Q: The target is a methyltransferase type 11 domain-containing protein from Caulobacteraceae.

Target sequence: MNFGPASGLGVEDGTADVVLVARAFHNWARADLTDRYMAEFFRALKPGGILAVEQHRAEEGLNATDTASTGYVPESYVIRAAQAAGFELDARSELNANAADDRDHPFGVWTLPPVRRTEQGGRTLTEAERAAFDAIGESDRMTLRFRKPE

Starting minibinder: VSEEELTEAQKYLKEIEELDKEYRKELGLSEEEKGYKAILDGDILIVFVIKPNKKIINYIMKMFMQ

Here is the predicted structure of the unmutated complex.
Amino acid sequence: MNFGPASGLGVEDGTADVVLVARAFHNWARADLTDRYMAEFFRALKPGGILAVEQHRAEEGLNATDTASTGYVPESYVIRAAQAAGFELDARSELNANAADDRDHPFGVWTLPPVRRTEQGGRTLTEAERAAFDAIGESDRMTLRFRKPE
Amino acid sequence: VSEEELTEAQKYLKEIEELDKEYRKELGLSEEEKGYKAILDGDILIVFVIKPNKKIINYIMKMFMQ
């Protein structure tokens, strides 16, 4: 049975050197699909292959299904899911960190650039609010590298 | 510039596309011999690097190894 992006693109087992996944985990956490997608990536990768992840990062200790509605998941949520699929954490980086992001925004992560959502559900940001969120910049994001064992 | 404010996902994909073109040109490969497959859906990006393209692999490894 084919499932997920590797099967949909015709990527055969053990053929990929690298899989890059950006900003997808909050969609999967709410639908309980994270383990299936991780298994798909693990299957697609060669032994020794790399899974690289960038994702809006929620505060540690929070429940991923709760934070996911705002577009954030905890770093530990992604690490645990990858490890359960058989990956080893190979490296992490703070390249995409943003200490100014307090993750508390009127329209979730999409309030921030680049989406810059300014109106939703009868609420419209004032000019001052829009400017403040623009000044935060893009979200605080995890940057993780996992390796499929040899 | 420009009015295109690319998301980080779009920036990753653009760089990967350019590196793939460079690699294929160096090896005399056609456009049908692309070394990656990708899904871009809004801000979501998934890329599978399916050919041993050192330029793409080094880019991703370097970016995720700071």

A: Every structure and outcome here comes from computation, with nothing measured in an assay.

Q: With the starting design as the template, would the binder edit I50K strengthen binding?

A: No, it is predicted to weaken it. The binder's loop residue I50 grazes the target's V11, T15 and A16, whereas lysine brushes T15 and D17 without forming a salt bridge. Binder K37 also slips off target L9, and binder F48 off target A6, so the cost may lie in disturbed packing nearby.

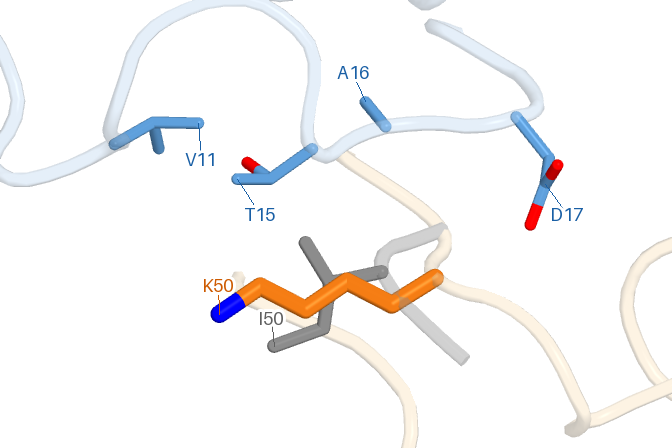
I50K near target V11, T15, A16 and D17, with the old side chain gray, the new one orange and target residues blue. Here and below, any dashes link polar atoms that lie close in one sampled model; the text counts only contacts that most of the models share.

Q: Is the candidate with L45N and F48Y a stronger binder than the template, or a weaker one?

A: A far weaker one, by prediction. Both edits lie in the binder's second strand, which pairs with a target strand. N45 keeps the backbone hydrogen bond to target A22 and adds another. F48 fills a hydrophobic pocket of target P5, A6, L9, V11, V19, F41 and A44. Tyrosine hydrogen-bonds to L9's backbone but packs only with L9, V11 and V19. Its hydroxyl may suit the pocket poorly, though either edit could be responsible.

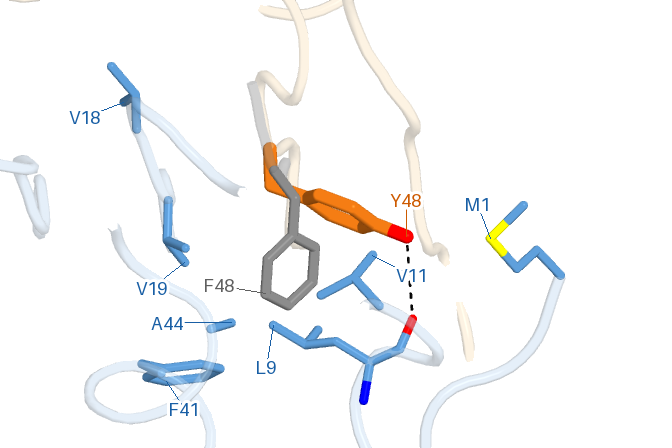
F48Y among target L9, V11, V19, F41 and A44.

Q: Would E8L with F48I be a step backward?

A: Yes, predicted binding worsens sharply. In the binder's first helix, L8 still meets target R23 and removes a negative charge near target E138. But I48 loses the pocket's P5, A6, F41 and A44. That lost packing plausibly outweighs any relief from repulsion.

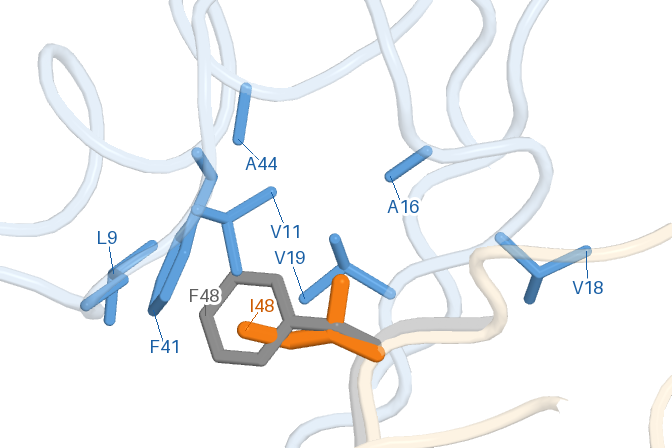
F48I with target L9, V11, V19, F41 and A44.

Q: If the binder carried I39T, would it bind more tightly?

A: No, computed binding stays about the same, so the template stands. On the binder's first strand, I39 touches target P5 and L9. Threonine keeps only L9, while binder K37 picks up target V11. The P5 contact seems dispensable.

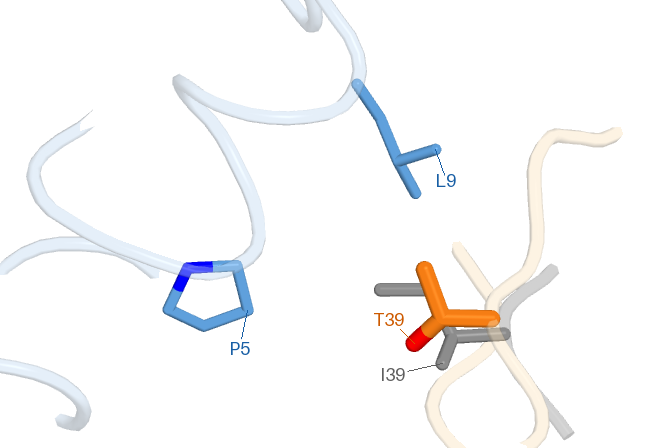
I39T beside target P5 and L9.

Q: Which better describes L45A with F48M, stronger or weaker?

A: Much weaker, in the model. A45 preserves the backbone bond to target A22, but M48 reaches only target L9, V11 and V19. A flexible chain may fill the pocket less well than a flat ring, although position 45 has changed here too.

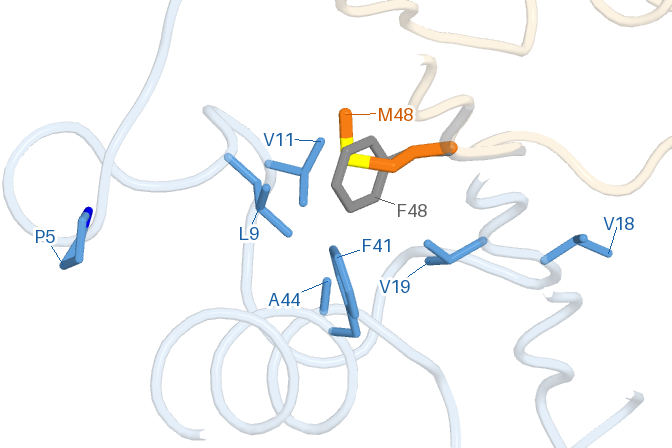
F48M amid target P5, L9, V11, V19, F41 and A44.

Q: Would L45F with M61D set the binder back?

A: Yes, binding is expected to worsen. F45 adds contact with target L20 and A22, while binder V47 loses L20. In the binder's second helix, M61 rests against target I50 and R145, and aspartate trades that packing for a salt bridge to R145. Crowding at 45 or lost hydrophobic cover at 61 could each explain the result.

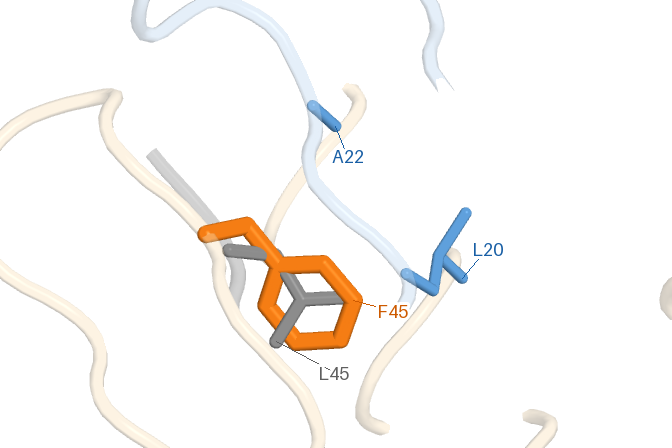
L45F next to target L20 and A22.

Q: Would Y12I with V47E make binding stronger?

A: No, the prediction is far weaker, and the binder cannot be placed reliably. In the template, the binder's Y12, on the first helix, touches target L20, A22 and E54, hydrogen-bonding to E54. Binder V47 pairs with L20's backbone and lies against that residue. Burying a charge beside L20 is a plausible culprit, but the edits are not separated.

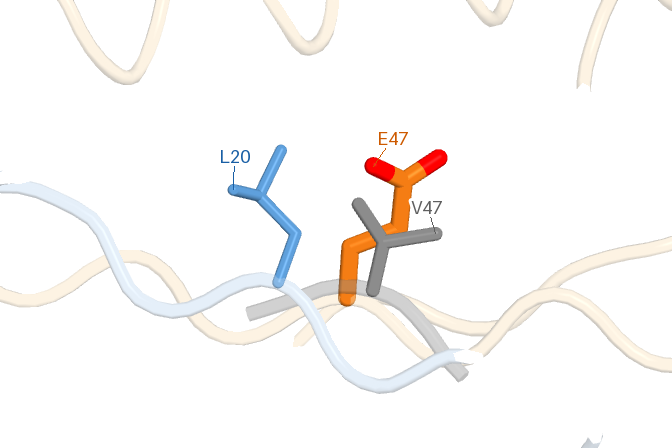
V47E beside target L20.

Q: Is Y12V alone stronger or weaker than the template?

A: Stronger, as predicted, and it becomes the template. Valine gives up tyrosine's packing and hydrogen bond and only skims target L20. Elsewhere, binder K37 gains target V11 and binder M61 gains target V18. A smaller residue may let the binder settle better, which also points suspicion toward V47E in the previous candidate.

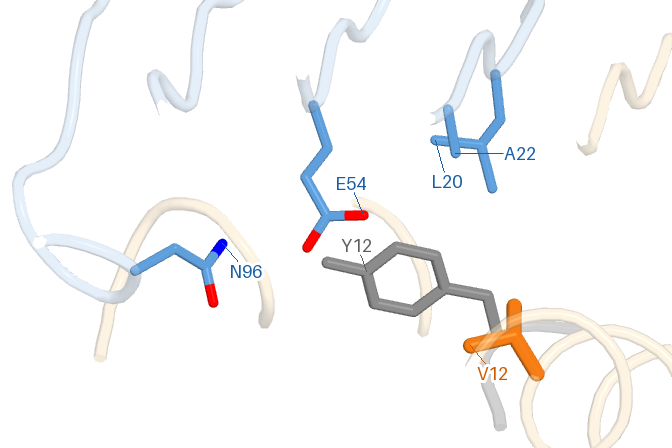
Y12V near target L20, A22, E54 and N96.

Q: Would I50K with M63K be a step backward from this new template?

A: Yes, modelled binding worsens. K50 only brushes target T15, A16 and D17, and binder K37 again loses its packing with target L9. On the second helix, M63 lightly touches target L20 and L95, and lysine retains just L95. The result resembles I50K alone, making that edit the likelier cause.

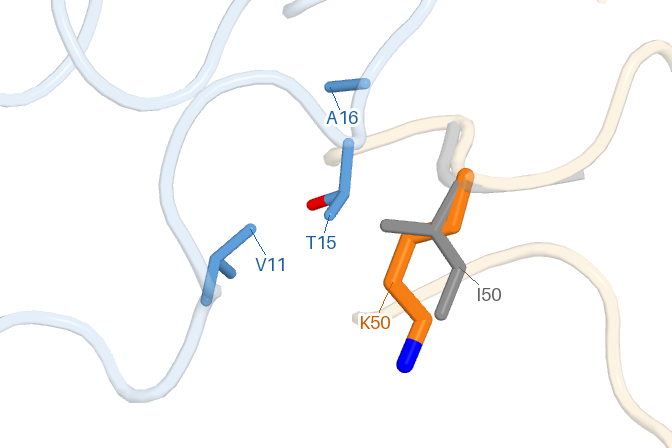
I50K by target V11, T15 and A16.

Q: If the binder carried I39L and M63Q, would binding improve?

A: No, it is predicted to stay about level, and neither edit is kept. L39 holds target L9 and exchanges P5 for F3, while Q63 only grazes target L95. Swapping one hydrophobic contact for another and altering a peripheral residue apparently matter little.

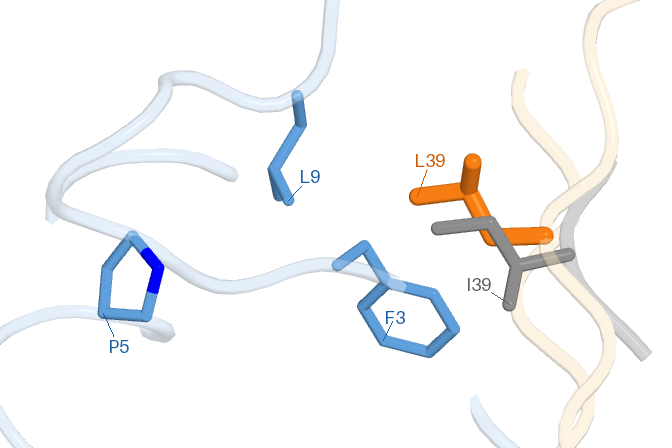
I39L with target F3, P5 and L9.

Q: Does I39M with I44W give a stronger binder or a weaker one?

A: Neither; computed binding is equivalent, so the template is unchanged. M39 keeps target P5 and L9. At the start of the binder's second strand, I44 meets target A24 and N27, while tryptophan meets R23 and A24. The bulk seems to be accommodated without benefit.

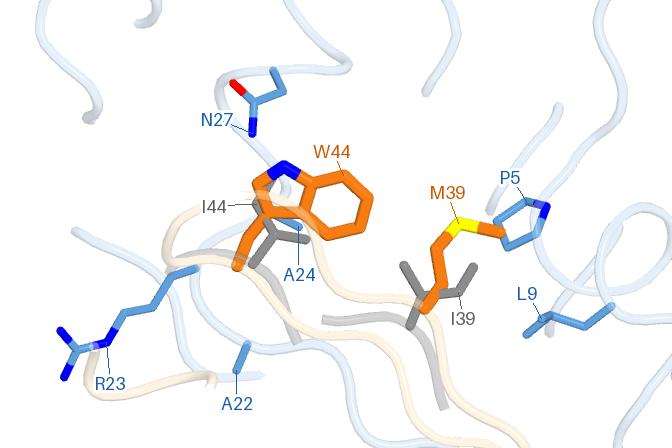
I44W and I39M with target P5, L9, R23, A24 and N27.

Q: Would F48Y with F64Y be a setback?

A: Yes, predicted binding worsens. Y48 retains target F41 and A44 this time, but again loses P5 and A6. On the second helix, F64 touches target A52 and T143, and tyrosine shifts to L20, E54 and T143. Both edits bring hydroxyls to largely nonpolar surfaces, and either may be costly.

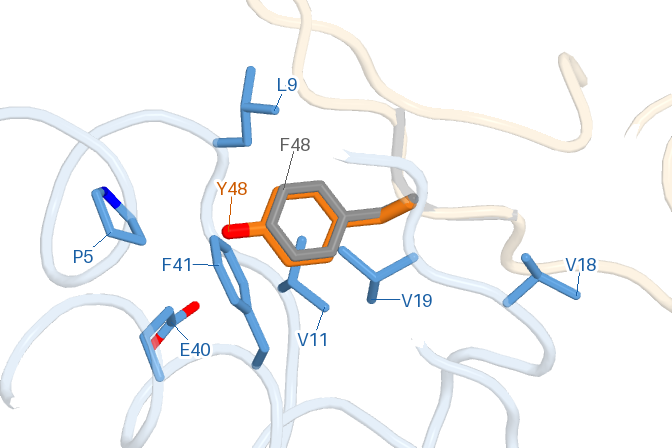
F48Y among target P5, L9, V11, V19 and F41.

Q: Would M63K with M65F strengthen binding?

A: Yes, it is predicted to, and both edits join the template. Near the binder's C-terminus, M65 has no consistent partner, whereas phenylalanine lies across target A52, T143, L144 and R145. K63 only skims target L95. The ring's new packing is the likelier source of the gain, though it is not isolated.

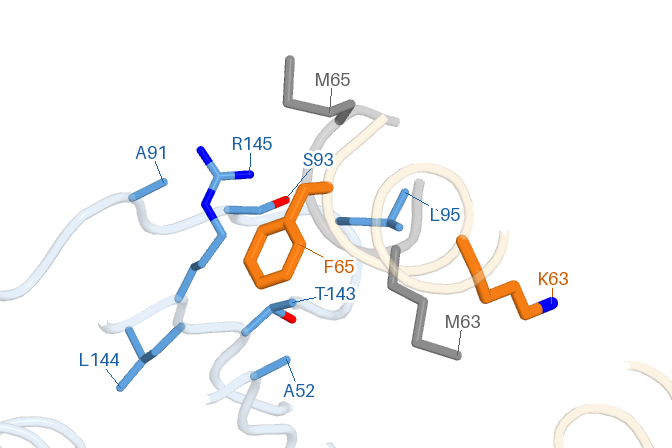
M65F and M63K near target A52, L95, T143, L144 and R145.

Q: Is the candidate with I46V and V47L stronger or weaker?

A: Stronger, in the model, and it becomes the template. V46 keeps target V21 and W28 but lets go of P5. L47 retains the backbone bond and packing with target L20, and binder D43 gains a salt bridge to target R23. These hydrophobic swaps may refine the strand's fit, but the contacts do not show which one helps.

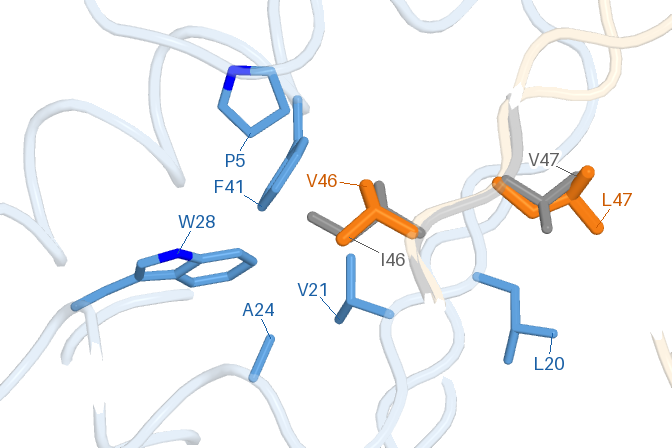
I46V and V47L with target P5, L20, V21 and W28.

Q: Would L45K be a step backward?

A: Yes, predicted binding worsens greatly, and no dependable bound structure emerges. L45's notable contact is its backbone bond to target A22, which lysine could also make, so contacts alone do not explain this. Leucine may support the binder's own fold or the strand's seating beside target L20 and A22.

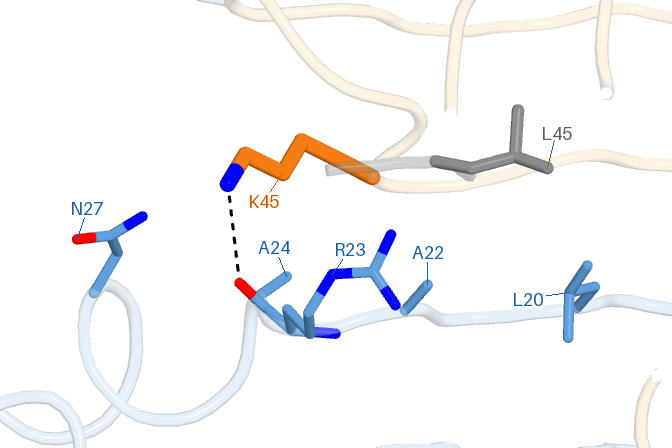
L45K near target L20, A22 and R23.

Q: If the binder carried L45H and K51L, would it bind more strongly?

A: No, it is expected to bind far more weakly. H45 keeps the backbone bond to target A22 and adds another hydrogen bond there. The binder's loop residue K51 grazes target D17, while leucine finds no regular partner. Binder D43 also loses its packing with target R23. Either edit may contribute, but every candidate replacing L45 fares worse, suggesting that leucine's shape and hydrophobicity both matter.

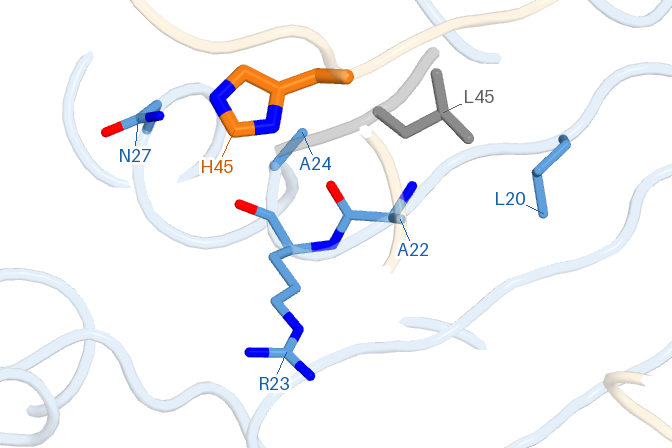
L45H near target L20, A22 and R23.

Q: Which design comes out best overall?

A: The one carrying Y12V, I46V, V47L, M63K and M65F. It has a confidently modelled interface and is predicted to bind far better than the start.

Final sequence: VSEEELTEAQKVLKEIEELDKEYRKELGLSEEEKGYKAILDGDILVLFVIKPNKKIINYIMKKFFQ

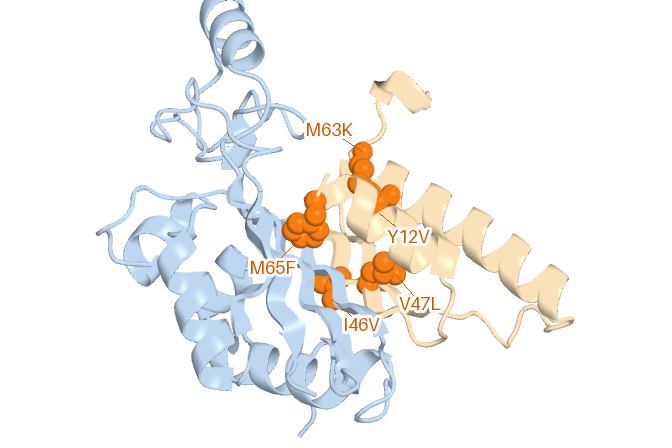
The final complex, with the target pale blue, the binder pale orange and side chains that differ from the start as orange spheres.

Q: What does this target want from a binder?

A: The predictions favor a strand whose positions 45, 47 and 49 pair with the backbone of target A22, L20, V18 and D17. Its side chains do best when hydrophobic: leucine at 45, valine at 46 against target V21 and W28, leucine at 47 against L20, and phenylalanine at 48 in the pocket around V19 and F41. Binder K37 and D43 flank this core, bonding to the target's L9 and G10 backbone and to R23, respectively.

They also favor a small valine at binder position 12 and a hydrophobic helix face, with I57, M61, F64 and F65 covering the target from V18 across to T143 and R145. Binder positions 39, 44 and 63 appear tolerant.

The predictions argue against lysine at 45 or 50. From paired edits, they also caution against any other replacement of L45 or F48, and against acidic residues at 47 or 61. Where a candidate trades hydrophobic packing for a new hydrogen bond or salt bridge, predicted binding tends to fall.